Biochemist: The target is a Sphingomonadales protein annotated as Integron: MTRSALLAFAALTLALPVRAEAPAARPVLVGGYSELDACPSMGAIIPLRKGGDGYVAVRAAPNRKARELDRLTSGRELLLCQESEDGAWVGVIYPEPFGGVGPGDCGVSQSSNGPPRPYDGVCLSGWVARRYVVVTAG

The starting binder is this nanobody: QLQLVESGGGLVQAGGSLRLSCTASGSAYEMGWFRQGPGKEREFVAVIIVENGSTYYVDSVKGRFTISRDNAKNTLYLQMNSLKSEDTAVYYCAARPEKRVFSPRYWGKGTRVTVSS

This is the structural model for those sequences.
Amino acid sequence: MTRSALLAFAALTLALPVRAEAPAARPVLVGGYSELDACPSMGAIIPLRKGGDGYVAVRAAPNRKARELDRLTSGRELLLCQESEDGAWVGVIYPEPFGGVGPGDCGVSQSSNGPPRPYDGVCLSGWVARRYVVVTAG
Amino acid sequence: QLQLVESGGGLVQAGGSLRLSCTASGSAYEMGWFRQGPGKEREFVAVIIVENGSTYYVDSVKGRFTISRDNAKNTLYLQMNSLKSEDTAVYYCAARPEKRVFSPRYWGKGTRVTVSS
């Protein structure tokens, strides 16, 4: 005299949050400026607020969700080579720290003839949010 | 076209102070100071981003020079303290009216600063 209760395990399906895919990488282009250097300007990272992380991300694409390639601190000097269509991002080139090369060794301080090309030199490249950059030359 | 007029240059003893002014005829995204010393190329000194007040200085003037702006007068200032002989130059006011990085920079005619020993 015992009713066997079948324990039904209800599978609780939790809806996983939809995650946006990371933007595809977008190489920094150099050249294509009539009568200007392949990277026409120089700039620097502005002083960063004390309450923050103390760095600005360098990203693989002109988008805040793009893969982070590097971290730059206040005063870091940059070659300014490209600007995103909305003007919110700057395509930059800069030497590796402690690598024995300076900005003049990046191969973009000369006029280029022909269309813009992806950077393929010895320096680092990526995208930085425009609001963290000031133009210091060019 | 944006017009920039500097004033406040002069002769000053080493260790002294001087304040430069620059009045702009219109709005700009960023304003700054450059200088050209005898036999040298023009070099960056300081810049201010008008919208948010962020500033940046060349290392050789940090802690001695202060860039500031009076929005109501559309006037840029450079307070120069603890002046050295190597600060002797023609000082140029500069402005970029547009946010775009490769937009033109406009220049004043300059004001001469001479720092005597």

Where do they meet?

Structural biologist: Mostly along the target's strands. With each chain numbered sequentially, not by an antibody scheme, binder Phe44, Val47, Ile49 and Tyr56 cover a patch around target Val134 and Thr136. The binder's CDR3 loop reaches target Leu80, Glu83 and Arg130. All structures and binding effects here are computed, not measured.

Biochemist: What happens with binder Ile49 to Lys, at the start of CDR2?

Structural biologist: Predicted affinity falls sharply. Ile49 rests against target Val134, whereas the variant has no reliable docking arrangement. A charged side chain probably suits this hydrophobic contact poorly.

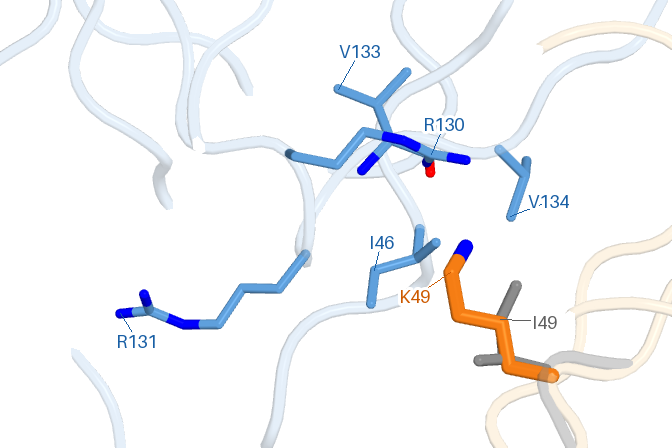
Binder Ile49 to Lys near target Val133 and Val134, with the old side chain gray, the new one orange and target residues blue. The close-ups each come from a single predicted structure, whose polar contacts are dashed; the text follows the consensus of the predictions, so the two can differ.

Biochemist: And binder Phe102 to Arg, in CDR3?

Structural biologist: There is a large fall in predicted affinity. The ring lies against target Tyr33, Pro40 and the stretch from Leu80 to Glu83, and with arginine no convincing complex emerges. Despite the nearby glutamate, this spot seems to prefer a nonpolar group.

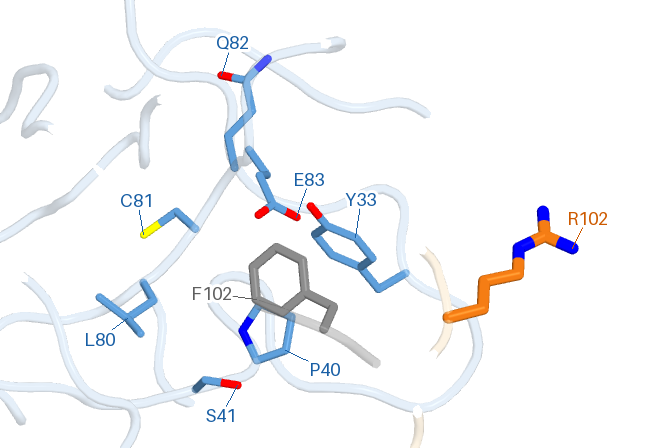
Binder Phe102 to Arg, with target Tyr33, Pro40, Leu80 and Glu83.

Biochemist: What about binder Val101 to Thr together with Phe102 to Leu?

Structural biologist: Predicted affinity falls steeply, and the binder's placement becomes uncertain. Val101 originally touches target Leu80, Glu83 and Arg130. Threonine brings a hydroxyl to that spot while leucine replaces the neighboring ring, and this variant cannot separate their effects.

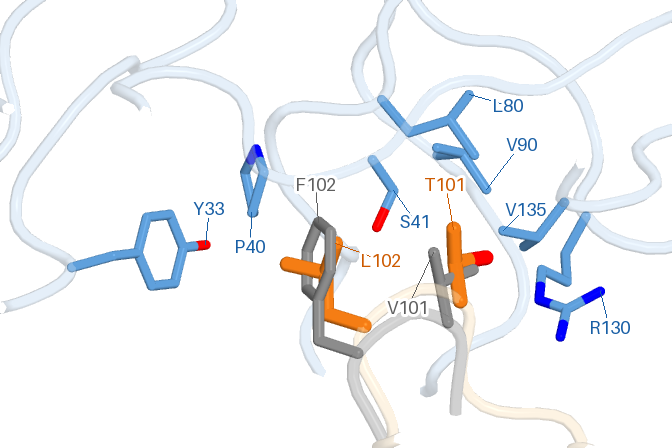
Binder Val101 to Thr and Phe102 to Leu, with target Tyr33, Pro40, Leu80 and Arg130.

Biochemist: How does binder Val101 to His fare?

Structural biologist: Predicted affinity again falls a long way. Besides its packing, valine makes a backbone hydrogen bond to target Glu83, while histidine leaves no dependable interface. The larger, polar ring may fit badly here.

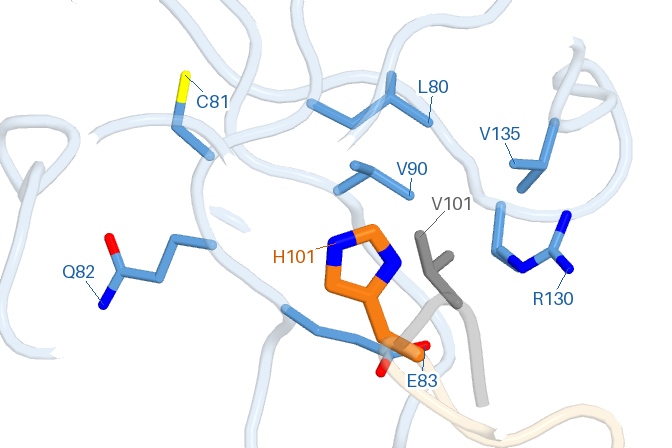
Binder Val101 to His, with target Leu80, Glu83 and Arg130.

Biochemist: Suppose the binder takes Asn52 to Thr in CDR2, plus Arg96 to Ile, Lys99 to Arg and Phe102 to Leu in CDR3?

Structural biologist: Predicted affinity rises, making this the best design so far. Ile96 packs against target Val135, which Arg96 only grazed. Arg99 retains lysine's contacts with target Arg130, lies along target Gly87 and Ala88, and hydrogen-bonds to the backbone of target Asp86. Leu102 stays against target Tyr33, Pro40 and Glu83, while position 52 makes no lasting contact either way.

Elsewhere, binder Glu30 gains contacts with target Val134 and Val135, and binder Phe34 with target Thr136. All four mutations carry forward, though none can be credited alone. Leu102 is evidently acceptable in this company.

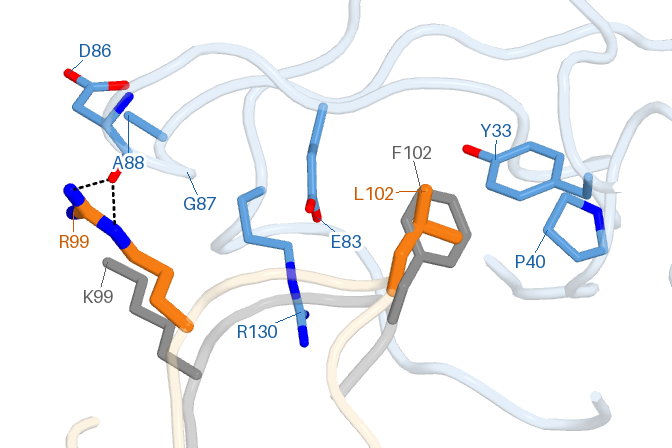
Binder Phe102 to Leu and Lys99 to Arg, with target Tyr33, Pro40, Asp86 and Arg130.

Biochemist: From there, what of binder Thr52 to Asn, Ile96 to Glu, Arg99 to Lys and Leu102 to Phe?

Structural biologist: Predicted affinity falls heavily, with no trustworthy complex. Three mutations are reversions, so this is the starting nanobody with Glu96. That points to glutamate as the problem, perhaps because it puts a carboxylate where isoleucine meets the nonpolar target Val135.

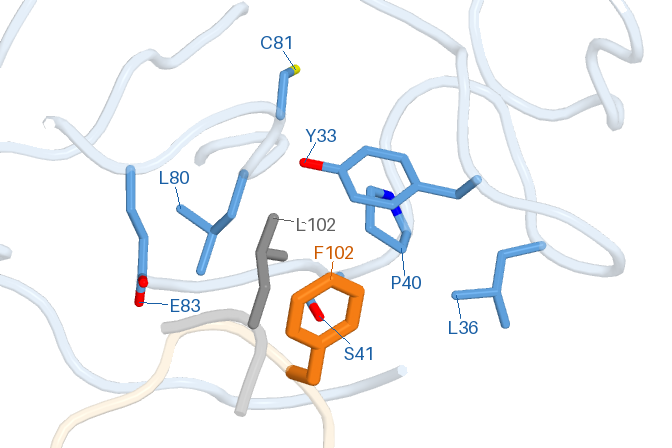
Binder Leu102 to Phe, with target Tyr33, Pro40, Leu80 and Glu83.

Biochemist: And binder Glu30 to Gln in CDR1, with Ile96 to Glu, Glu98 to Asp and Arg99 to Lys?

Structural biologist: The fall in predicted affinity is large, and the docking is unresolved. The mutations remove the charge behind Glu30's salt bridge to target Arg130, along with the Ile96 and Arg99 side chains. Binder Glu98 had no persistent contact to lose. Glu96 is again a suspect, though not isolated here.

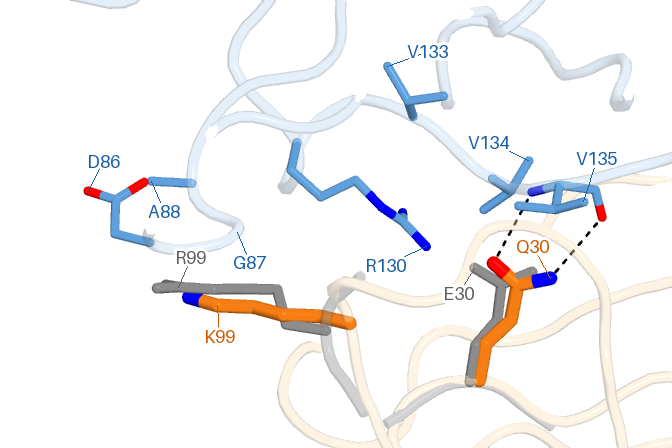
Binder Glu30 to Gln and Arg99 to Lys, with target Asp86, Arg130, Val134 and Val135.

Biochemist: What does binder Arg99 to Tyr do alone?

Structural biologist: It makes predicted affinity fall sharply. Tyrosine preserves the contacts with target Gly87, Ala88 and Arg130, but loses the hydrogen bond to the target's Asp86 backbone. Covering this loop is apparently insufficient, and arginine's long, positively charged hydrogen-bond donor seems to matter.

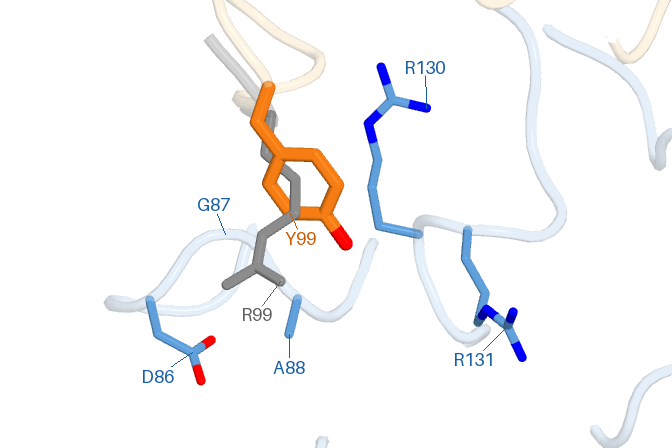
Binder Arg99 to Tyr, with target Asp86, Gly87, Ala88 and Arg130.

Biochemist: How about binder Tyr29 to Phe, Ser54 to Lys, Ile96 to Leu and Arg99 to Ala?

Structural biologist: Predicted affinity falls far below that of the best design so far. Positions 29, 54 and 96 keep their respective target partners, Arg130, Ile46 and Val135. Ala99 keeps only its backbone hydrogen bond to target Arg130. Losing arginine's reach to the target loop is the likeliest cause, although the other mutations may contribute.

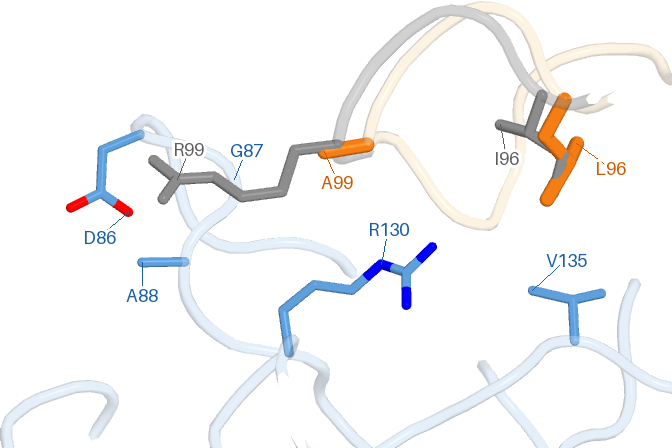
Binder Arg99 to Ala and Ile96 to Leu, with target Asp86, Gly87, Arg130 and Val135.

Biochemist: What comes of binder Tyr29 to Phe, Ser54 to Met, Ile96 to Met and Arg100 to His?

Structural biologist: A steep fall in predicted affinity, with no clear binding arrangement. Arg100 forms a salt bridge with target Glu83, which a shorter, mostly neutral histidine would struggle to keep. But the residues facing target Arg130, Ile46 and Val135 change too, so the cause stays open.

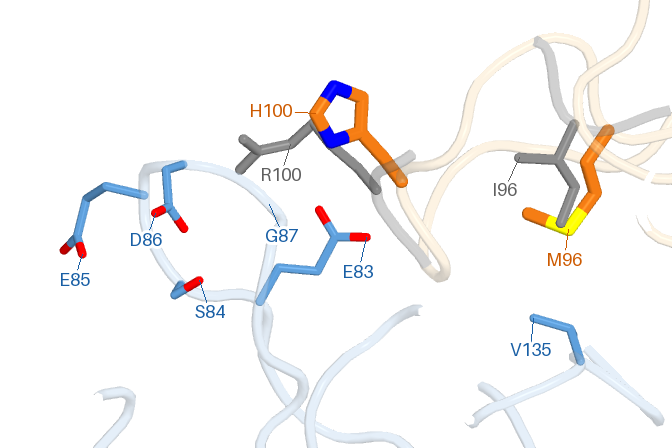
Binder Arg100 to His and Ile96 to Met, with target Glu83, Glu85 and Val135.

Biochemist: And binder Ser54 to Lys by itself?

Structural biologist: Predicted affinity is essentially unchanged, so serine stays. Both residues touch target Ile46, suggesting a tolerant position. Lys54 is therefore unlikely to explain the earlier loss in the Ala99 variant.

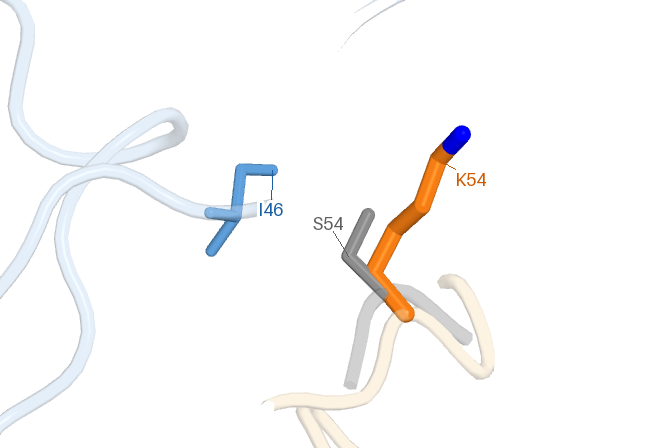
Binder Ser54 to Lys beside target Ile46.

Biochemist: What about binder Glu30 to Gln with Ser103 to Thr?

Structural biologist: Predicted affinity rises, and both mutations join the best design so far. Gln30 gives up the salt bridge to target Arg130, but still touches target Val134 and hydrogen-bonds to the Val135 backbone, and now packs against that valine too. Thr103 reaches target Pro40, where serine had no stable contact, and binder Arg99 adds a hydrogen bond to the target's Gly87 backbone. A neutral amide and an extra methyl group may both suit these nonpolar neighbors, but their contributions cannot be separated.

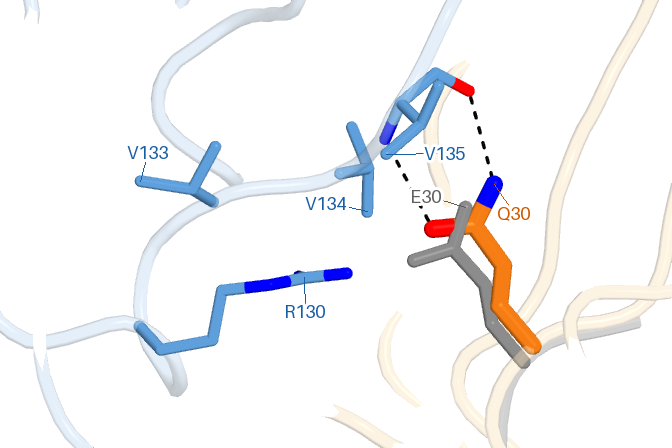
Binder Glu30 to Gln, with target Arg130, Val134 and Val135.

Biochemist: How does binder Tyr56 to Asn, at the far end of CDR2, compare?

Structural biologist: Predicted affinity falls greatly. Tyrosine spans target Ala44, Gly75, Val134 and Thr136, whereas asparagine reaches only Val134. The small amide probably cannot replace the broad surface of the ring.

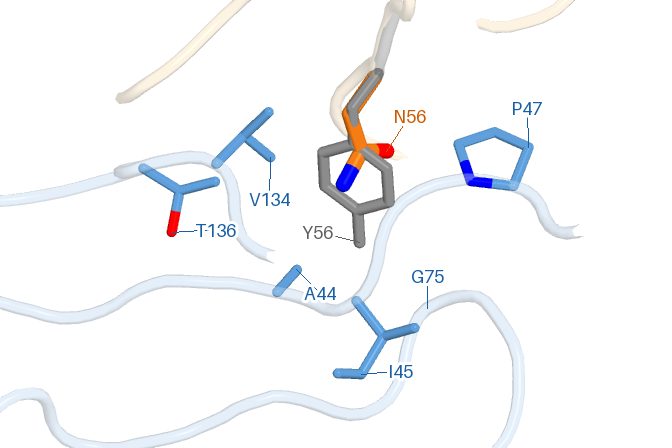
Binder Tyr56 to Asn, with target Ala44, Gly75, Val134 and Thr136.

Biochemist: And binder Pro104 to Tyr, in CDR3?

Structural biologist: This brings a rise in predicted affinity and becomes the best design so far. Proline simply rests against target Val135 and Gly138. Tyrosine keeps the Val135 packing, hydrogen-bonds to that residue's backbone, and makes a backbone-to-backbone hydrogen bond with Gly138. Unlike proline, it offers a hydroxyl and a backbone NH, which plausibly explains the gain. Binder Thr103 also shifts from target Pro40 to Gly138.

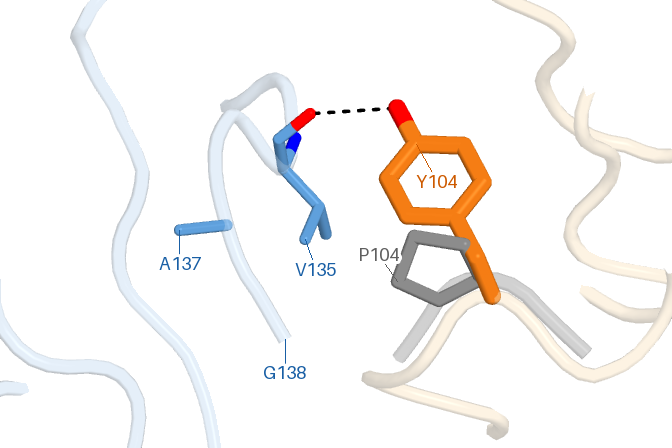
Binder Pro104 to Tyr, with target Val135, Ala137 and Gly138.

Biochemist: What follows from binder Ser54 to Gly, Arg99 to Glu, Val101 to Ser and Tyr104 to Met?

Structural biologist: Predicted affinity falls. Glu99 holds on to target Arg130 but loses the loop from Asp86 to Ala88. Met104 lacks tyrosine's hydrogen bonds and only brushes target Val135 and Gly138, while Gly54 scarcely reaches target Ile46. Ser101 keeps the backbone hydrogen bond that valine now makes to target Arg130. Several of these losses could contribute.

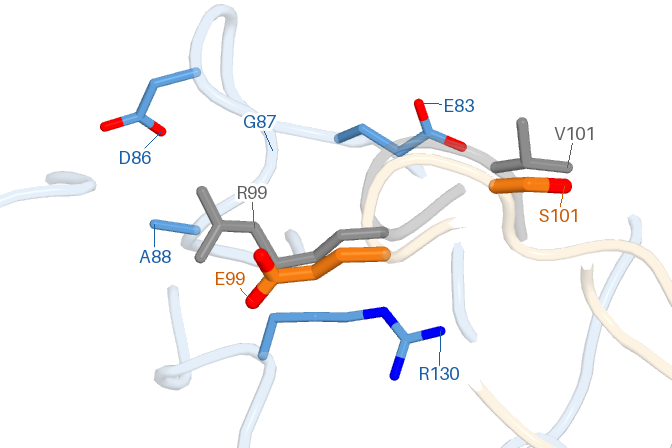
Binder Arg99 to Glu and Val101 to Ser, with target Glu83, Asp86 and Arg130.

Biochemist: And binder Thr103 to Glu with Tyr104 to Glu?

Structural biologist: Predicted affinity falls by a wide margin. Position 103 trades target Gly138 for Tyr33, and Glu104 finds no lasting partner, forfeiting tyrosine's packing and hydrogen bonds. Adjacent negative charges may also be unwelcome beside this largely nonpolar segment.

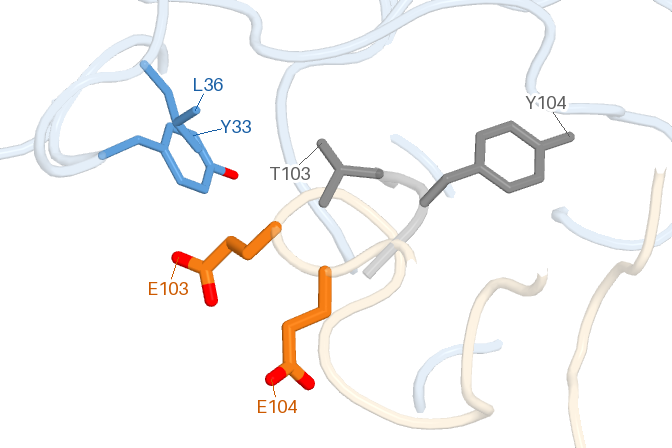
Binder Thr103 to Glu and Tyr104 to Glu, with target Tyr33 and Leu36.

Biochemist: Which design is best overall?

Structural biologist: The one carrying Glu30 to Gln, Asn52 to Thr, Arg96 to Ile, Lys99 to Arg, Phe102 to Leu, Ser103 to Thr and Pro104 to Tyr. Its predicted affinity is far above the starting nanobody's, and its interface is modelled with confidence. Its sequence is: QLQLVESGGGLVQAGGSLRLSCTASGSAYQMGWFRQGPGKEREFVAVIIVETGSTYYVDSVKGRFTISRDNAKNTLYLQMNSLKSEDTAVYYCAAIPERRVLTYRYWGKGTRVTVSS

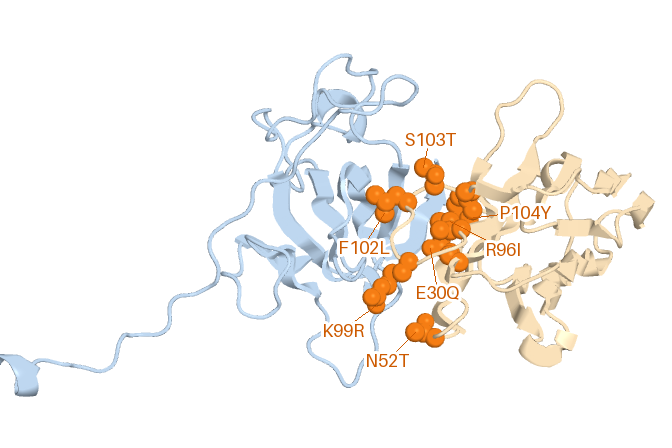
The whole final complex, with the target pale blue, the binder pale orange and side chains that differ from the start as orange spheres.

Biochemist: So what does this target want from a binder?

Structural biologist: The predictions favor hydrophobic cover over target Val134 to Thr136, supplied by binder Phe34, Phe44, Val47, Ile49, Ile96 and the broad ring of Tyr56. They also favor hydrogen bonds to the target's backbone, with binder Gln30 and Tyr104 at Val135, Tyr104 at Gly138, and Arg99 at Asp86 and Gly87.

A compact valine looks safest at binder position 101, and a nonpolar residue at 102, where leucine ends up against target Leu80, Gln82, Val90 and Arg130. Binder position 54 appears more forgiving. The predictions argue against giving the binder Lys49, Glu96, His101, Arg102 or paired glutamates at 103 and 104, and against shrinking Tyr56 or replacing Arg99.